# Mutating a minibinder against a Marinimicrobium DUF6795 protein

The target was a DUF6795 domain-containing protein from Marinimicrobium.

Target sequence: MSLFGEKQNIVVASPVEGIITHHGTPAAGAQVEQFLRWKDENGETRTVETDKSGHFLLPVREDEVRISPLSRFVIHQKITVRFQGEETVIWSLGTSHRELYGELGKKPEALHCELTGEPATMELEDGLLYTLCHWN

Starting binder: MLIEEIQEKLEIIFKQLKKFKPDPEILYDVQMLFNKDGIGEKTLENIEKIIKKIEEVPVKDKKSEERRKKVIRNLKELYKLVEKFLKEQ

Structure prediction before any mutation:
Amino acid sequence: MSLFGEKQNIVVASPVEGIITHHGTPAAGAQVEQFLRWKDENGETRTVETDKSGHFLLPVREDEVRISPLSRFVIHQKITVRFQGEETVIWSLGTSHRELYGELGKKPEALHCELTGEPATMELEDGLLYTLCHWN
Amino acid sequence: MLIEEIQEKLEIIFKQLKKFKPDPEILYDVQMLFNKDGIGEKTLENIEKIIKKIEEVPVKDKKSEERRKKVIRNLKELYKLVEKFLKEQ
């Protein structure tokens, strides 16, 4: 195996699709900001807006990278929602997985994020996830 | 070899961070210690920054206090390994 590895096409972030509510009501028109870091400190920010039902979709982000053998390759993803003048971190993830839906090991179905919900941090096979969201 | 000791210490720290469950960004911060530009004086500075972040994580029970202490201990040991590596350059 090459010391510096070959260039690889990776999934930096799988699509994230779900519903946002605030006190149980759809958070229509909320700004959903996704911050991604995988190769440098600056990272990349993408923003989408929820529709009338509180629905949002963050599309896939792919990249071509060389992976160093010196340490783990880790991707950081942070999703912050702005609604009614408040900011809420709904998702913060550090993961070594780079394949589609590898973050959780499956596609999260029926993702729902209540902005007043109780967040928790859970151990993943190759990472950590802080979230107030739930899914099937 | 010293680089191998550093790599082994990084793996220990990663596993301990998963148990301690601080902000997941810290996994990225640790990975970036040895990315691209190699090991230098900024590496030592960044280890200190990570230690401070870990010290500020609130803990509510004895198990979490022990986990935080273990993470900090291993980060301080990493600091010393990096110092030694820099002196042997």

All structures and outcomes here were computed by a model, and none was tested experimentally.

## Candidate 1

Mutating the binder's glutamine 16 to serine in helix 1 and threonine 43 to alanine in helix 3 gave a design that was superior by the score. Neither position touched the target consistently, before or after. Elsewhere, binder Gln7 and Tyr28 gained hydrogen bonds to the target backbone at Pro69 and Trp38, and binder Leu10 settled against target Ser71, while binder Asp29 lost its salt bridge to target Arg37. The benefit was probably indirect and could not be assigned to either mutation. This became the current lead.

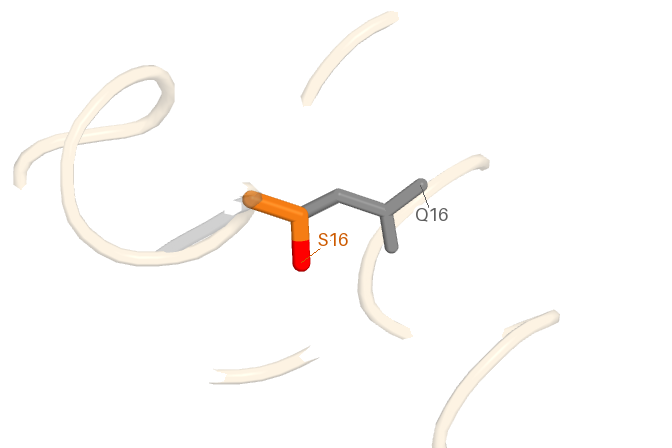
Binder glutamine 16 to serine, with the old side chain gray and the new one orange; target residues, blue in these close-ups, are too distant to appear. Each close-up shows one of several predicted models, with close polar atoms joined by dashes; some don't hold up in repeat predictions, and the text doesn't count them.

## Candidate 2

Changing lysine 21 to phenylalanine, in the loop after helix 1, and methionine 32 to phenylalanine, in helix 2, left the binder much less likely to bind, by the model. Lys21 had rested against target Thr121 and Leu128, whereas the ring found no lasting partner. Phe32 extended methionine's contact with target Asp40 to Arg37, Trp38 and Glu41, but the binder shifted and helix 1 lost its contacts with target Pro69, Ser71 and Arg72. A local gain may have come at the expense of the overall fit.

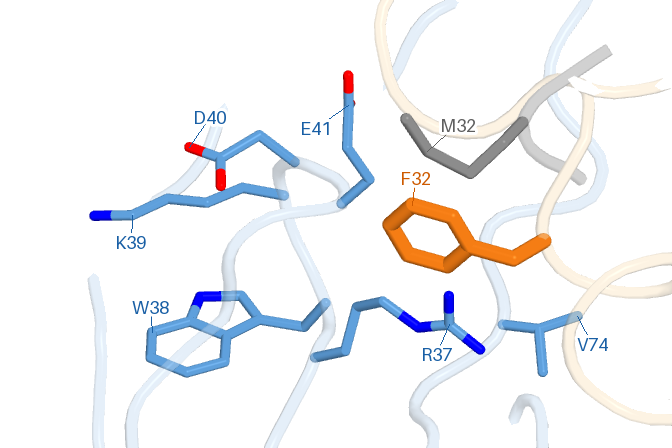
Binder methionine 32 to phenylalanine, with target Arg37, Trp38, Lys39, Asp40, Glu41 and Val74.

## Candidate 3

With two loop mutations, lysine 21 to tyrosine and aspartate 37 to lysine, the binder badly underperformed in silico. The model could not place it reliably. Binder Asp37 had made no regular contact, so suspicion fell on a second ring replacing the flexible lysine beside target Thr121 and Leu128, though the charge reversal could also have contributed.

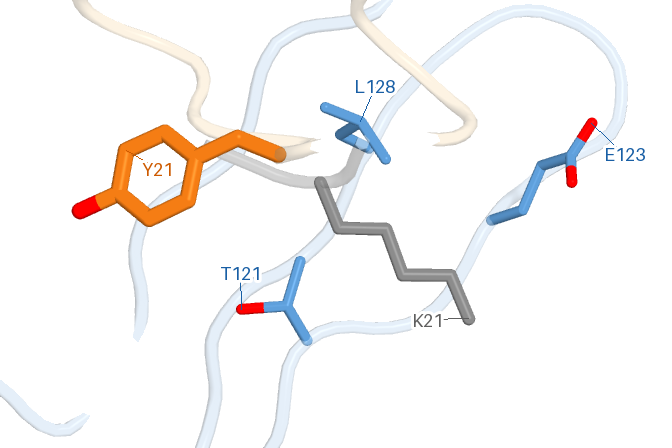
Binder lysine 21 to tyrosine, overlaid on the earlier pose, with target Thr121, Glu123 and Leu128.

## Candidate 4

Glutamate 25 to arginine and phenylalanine 34 to tryptophan, both in helix 2, proved far inferior by the score. No dependable arrangement emerged. Binder Glu25 had formed a salt bridge with target Arg37 and leaned on His76, so arginine would have put like charges together. Binder Phe34 had only grazed target Leu70, but the larger tryptophan could not be cleared of blame.

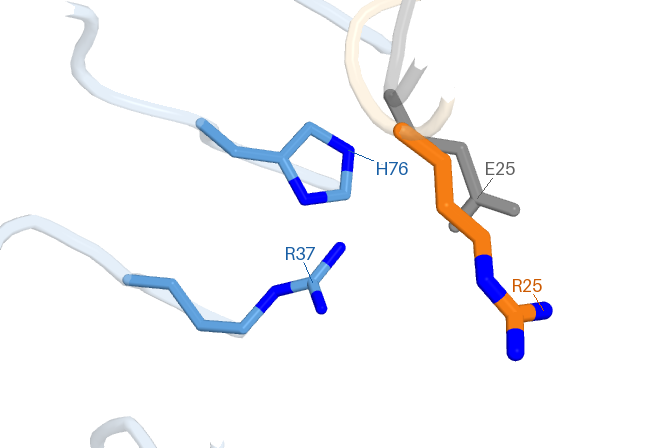
Binder glutamate 25 to arginine, overlaid on the earlier pose, with target Arg37 and His76.

## Candidate 5

In helix 1, glutamate 11 to glycine and lysine 19 to proline made the design less likely to bind, by the model. Two salt bridges disappeared: binder Glu11 to target Arg72, and binder Lys19 to target Glu123. Glycine made no lasting contact, and proline only brushed Glu123. Both also tend to destabilize helices, so the cost may have reflected shape as well as charge.

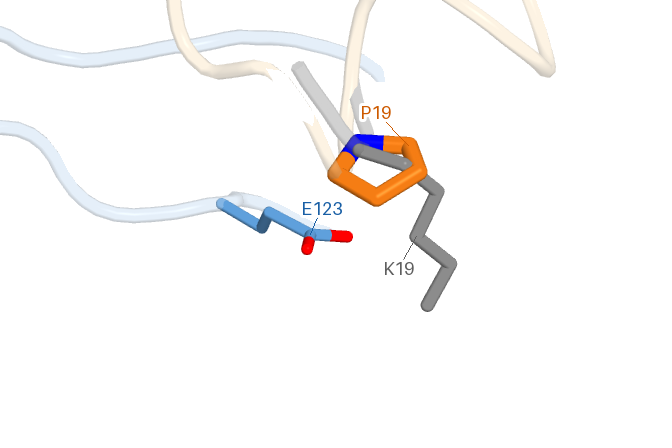
Binder lysine 19 to proline, with target Glu123.

## Candidate 6

Pairing isoleucine 3 to methionine in helix 1 with tyrosine 28 to lysine in helix 2 produced a candidate that underperformed severely in silico. Its position on the target was uncertain. Binder Ile3 had merely skimmed target Leu70, but Tyr28 had nestled among target Arg37, Trp38, Val74 and His76 and hydrogen-bonded to the backbone from Trp38 to Asp40. Losing that broad ring and its hydroxyl seemed the likelier cause.

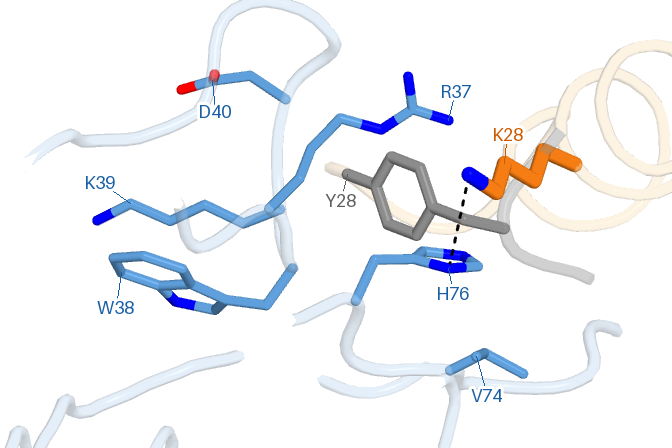
Binder tyrosine 28 to lysine, with target Arg37, Trp38, Lys39, Asp40, Val74 and His76.

## Candidate 7

Proline 24 to leucine and tyrosine 28 to phenylalanine, both in helix 2, were together far inferior by the score. Again the model found no convincing placement. The binder's compact Pro24 had fitted against target Ser92, Leu93, Leu128, Leu129 and Tyr130, where leucine might be too bulky. Phe28 kept the ring but lacked tyrosine's hydrogen-bonding hydroxyl. Either change could have been responsible.

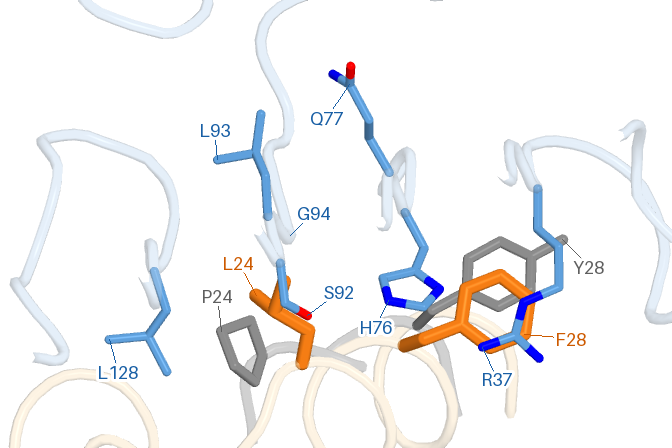
Binder proline 24 to leucine and tyrosine 28 to phenylalanine, overlaid on the earlier pose, with target Arg37, His76, Gln77, Ser92, Leu93, Gly94 and Leu128.

## Candidate 8

On its own, phenylalanine 14 to glutamine in helix 1 made the binder much less likely to bind, by the model. The ring had lain against target Arg72 and Asp126, while glutamine hardly reached Arg72. Binder Gln7 and Leu10 also lost their contacts. An aromatic face pairs well with arginine's flat, charged group, and this pairing may have steadied the helix on the target.

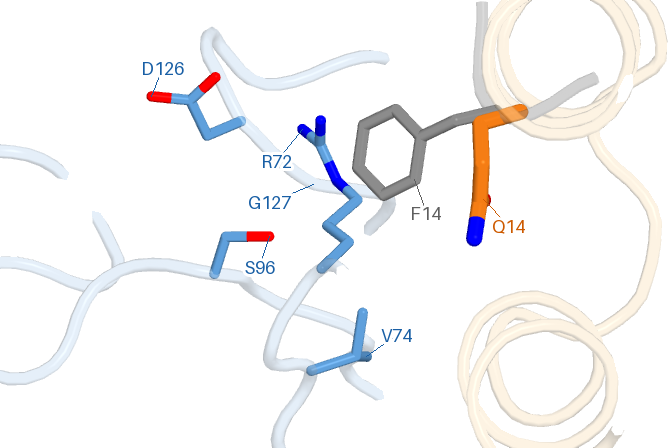
Binder phenylalanine 14 to glutamine, with target Arg72, Val74, Ser96, Asp126 and Gly127.

## Candidate 9

Leucine 27 to tyrosine, in helix 2, fell far below the current lead in silico. Leucine had covered target Gly94, Gly127 and Leu128. Tyrosine kept the glycines but missed Leu128, as did binder Lys21. Glycines leave the backbone exposed for close packing, and a long, flat ring apparently fitted this patch less well than a branched aliphatic side chain.

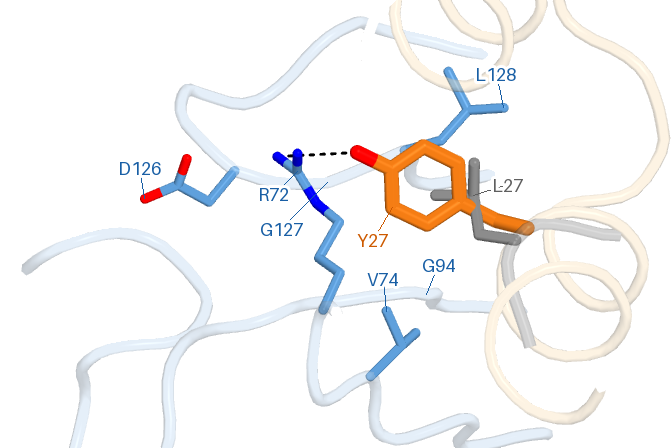
Binder leucine 27 to tyrosine, with target Arg72, Val74, Gly94, Asp126, Gly127 and Leu128.

## Candidate 10

Isoleucine 3 to methionine returned alongside leucine 27 to valine, and the result was far inferior by the score. The model could not settle on a complex. Valine is hydrophobic but shorter than leucine, and may not have spanned target Gly94, Gly127 and Leu128. Binder Met3 was never tested alone, so its share remained unknown.

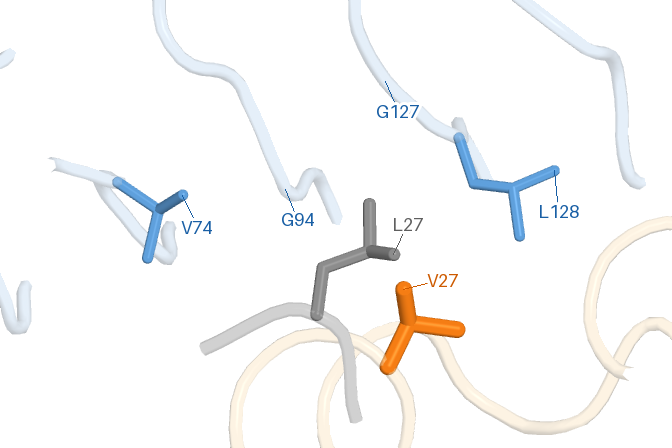
Binder leucine 27 to valine, with target Val74, Gly94, Gly127 and Leu128.

## Candidate 11

Shortening glutamine 31 to asparagine in helix 2 left the binder about as likely to bind, by the model. Both amides touched target Phe73 and Val74 and hydrogen-bonded to Ser71 and the Val74 backbone. Asparagine added a bond to the Phe73 backbone, while binder Leu10 lost target Ser71 and binder Tyr28 lost its bond to target Trp38. These changes may have balanced out, and the current lead stayed.

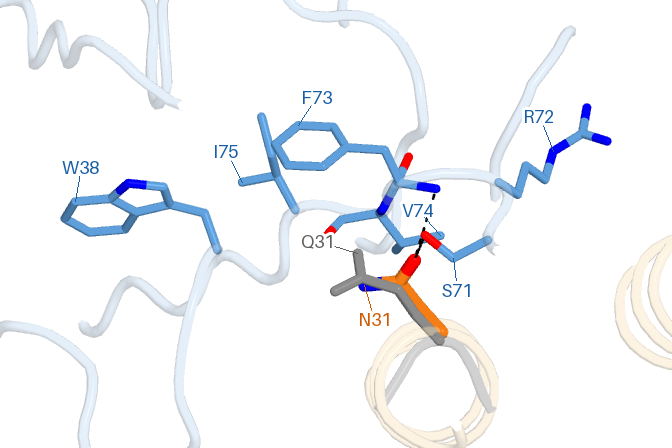
Binder glutamine 31 to asparagine, with target Trp38, Ser71, Arg72, Phe73, Val74 and Ile75.

## Candidate 12

The helix 1 pair of glutamate 11 to glutamine and phenylalanine 14 to asparagine underperformed by a wide margin in silico. Binder Gln11 still touched target Arg72 but could not form a salt bridge, and Asn14 lost the ring's contacts altogether. Binder Leu10 and Gln31 picked up Arg72, apparently without compensating. This agreed with candidate 8, although two mutations were involved here.

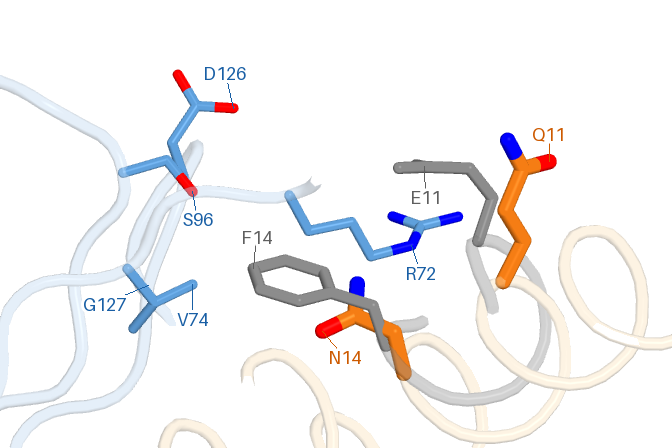
Binder glutamate 11 to glutamine and phenylalanine 14 to asparagine, with target Arg72, Val74, Ser96, Asp126 and Gly127.

## Candidate 13

Glutamine 31 to serine, in helix 2, outperformed the current lead in silico. Serine simply rested against target Val74, giving up glutamine's hydrogen bonds and its contact with target Phe73. Binder Tyr28 also lost its bond to target Trp38. The contacts did not explain the gain, though a small side chain may have fitted more easily than either amide. This became the new lead, retaining Ser16 and Ala43.

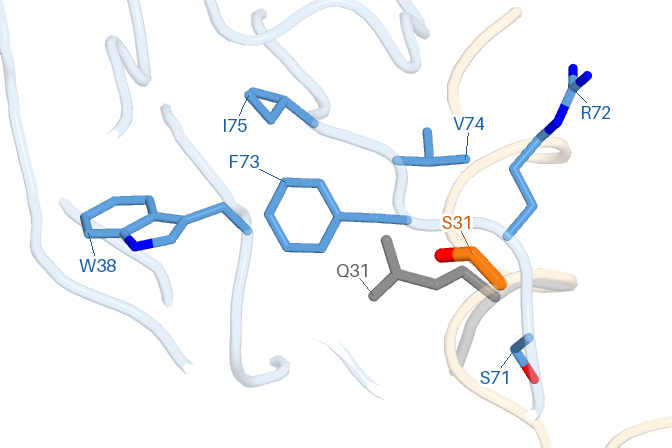
Binder glutamine 31 to serine, with target Trp38, Ser71, Arg72, Phe73, Val74 and Ile75.

## Candidate 14

Lysine 18 to arginine, in helix 1, was about level with the current lead by the score. Both side chains formed a salt bridge with target Glu123 and hydrogen-bonded to the Glu125 backbone. Arginine traded a bond to target Leu124 for contacts with Gly127 and Leu128. A long, positive side chain seemed to be what mattered, and lysine was kept.

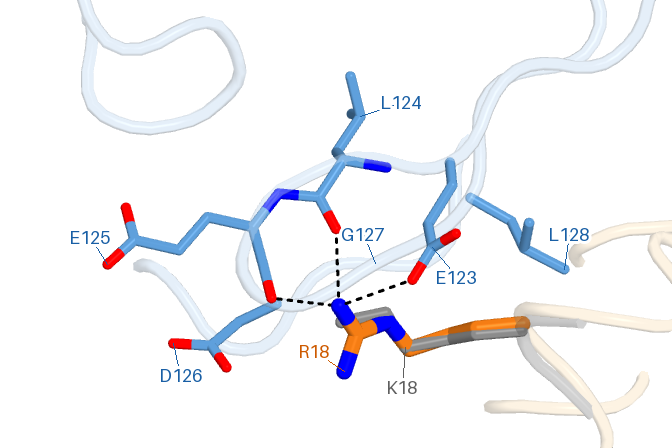
Binder lysine 18 to arginine, with target Glu123, Leu124, Glu125, Asp126, Gly127 and Leu128.

## Candidate 15

With leucine 27 to histidine in helix 2, the binder was far less likely to bind, by the model. Histidine held on to target Leu128 but lost Gly94 and Gly127, roughly the reverse of tyrosine. Neither ring covered the whole patch, which suggested a need for leucine's particular shape and nonpolar surface.

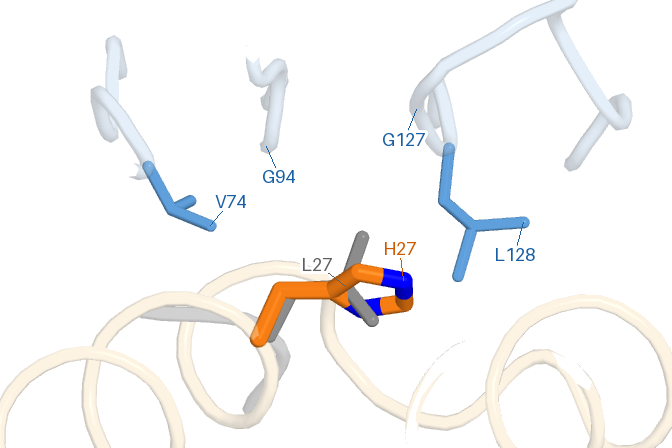
Binder leucine 27 to histidine, with target Val74, Gly94, Gly127 and Leu128.

## Candidate 16

In the loop after helix 1, lysine 21 to leucine was inferior by the score. Leucine made only glancing contact with target Thr121 and Leu128, and nearby binder Asp23 lost its hydrogen bond to target Ser92. Together with the two aromatic candidates, this suggested that lysine's reach and flexibility served better than hydrophobic bulk.

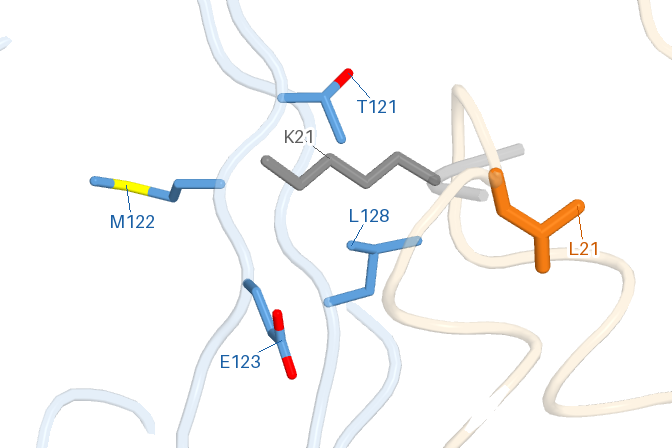
Binder lysine 21 to leucine, with target Thr121, Met122, Glu123 and Leu128.

## Candidate 17

Methionine 32 to tyrosine, in helix 2, performed much like the current lead in silico and was not kept. Tyrosine preserved the contact with target Asp40 and added Glu41, while binder Asp29 regained its salt bridge to target Arg37. That a ring was tolerated here hinted that candidate 2 had suffered mainly from its mutation at binder position 21.

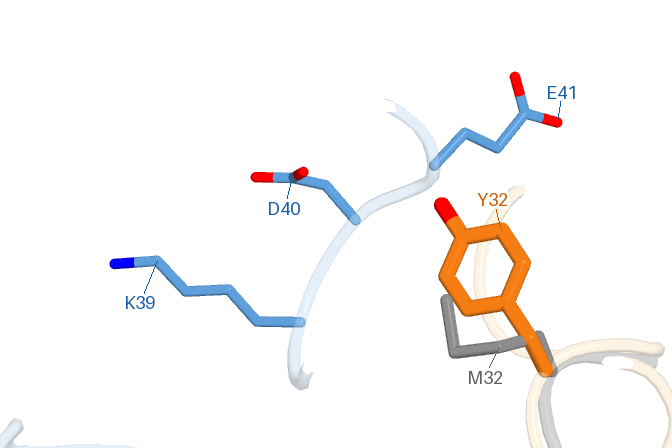
Binder methionine 32 to tyrosine, with target Lys39, Asp40 and Glu41.

## What the target wants from a binder

The best design was candidate 13, which carried glutamine 16 to serine, glutamine 31 to serine and threonine 43 to alanine. It was superior to the start by the score, and its interface was predicted with confidence.

Final binder: MLIEEIQEKLEIIFKSLKKFKPDPEILYDVSMLFNKDGIGEKALENIEKIIKKIEEVPVKDKKSEERRKKVIRNLKELYKLVEKFLKEQ

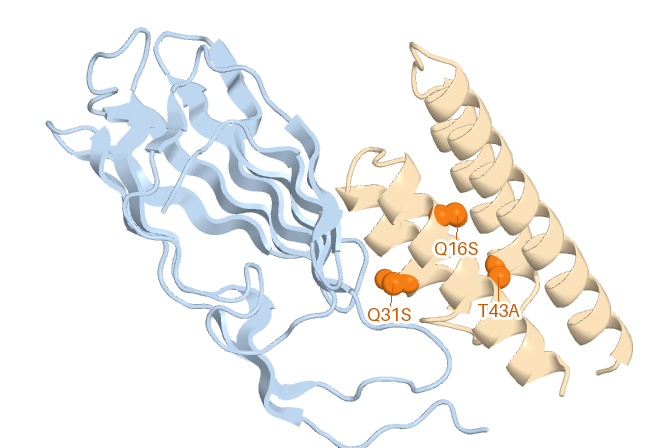
The final complex, with the target pale blue, the binder pale orange and the side chains that differ from the start as orange spheres.

The predictions favored an aromatic ring at binder position 14 against target Arg72, and leucine at 27 across target Gly94, Gly127 and Leu128. Single mutations supported both. Paired mutations pointed less firmly to a compact proline at binder position 24, beside target Leu93 and Leu128, and to tyrosine at 28, reaching target Trp38, Val74 and the Asp40 backbone.

Around this core, the model favored complementary charges: binder Glu11 and Glu25 facing target Arg72 and Arg37, and binder Lys19 with lysine or arginine at 18 facing target Glu123. Binder position 21 did best with a long, flexible lysine and 31 with a small serine, while 32 accepted methionine or tyrosine.

The changes to avoid, by these predictions, were polar amides at binder position 14, rings at 27 and hydrophobic replacements at 21, and probably also lost salt bridges or helix breakers in helix 1. Extra contacts alone did not make a design more likely to bind in the model.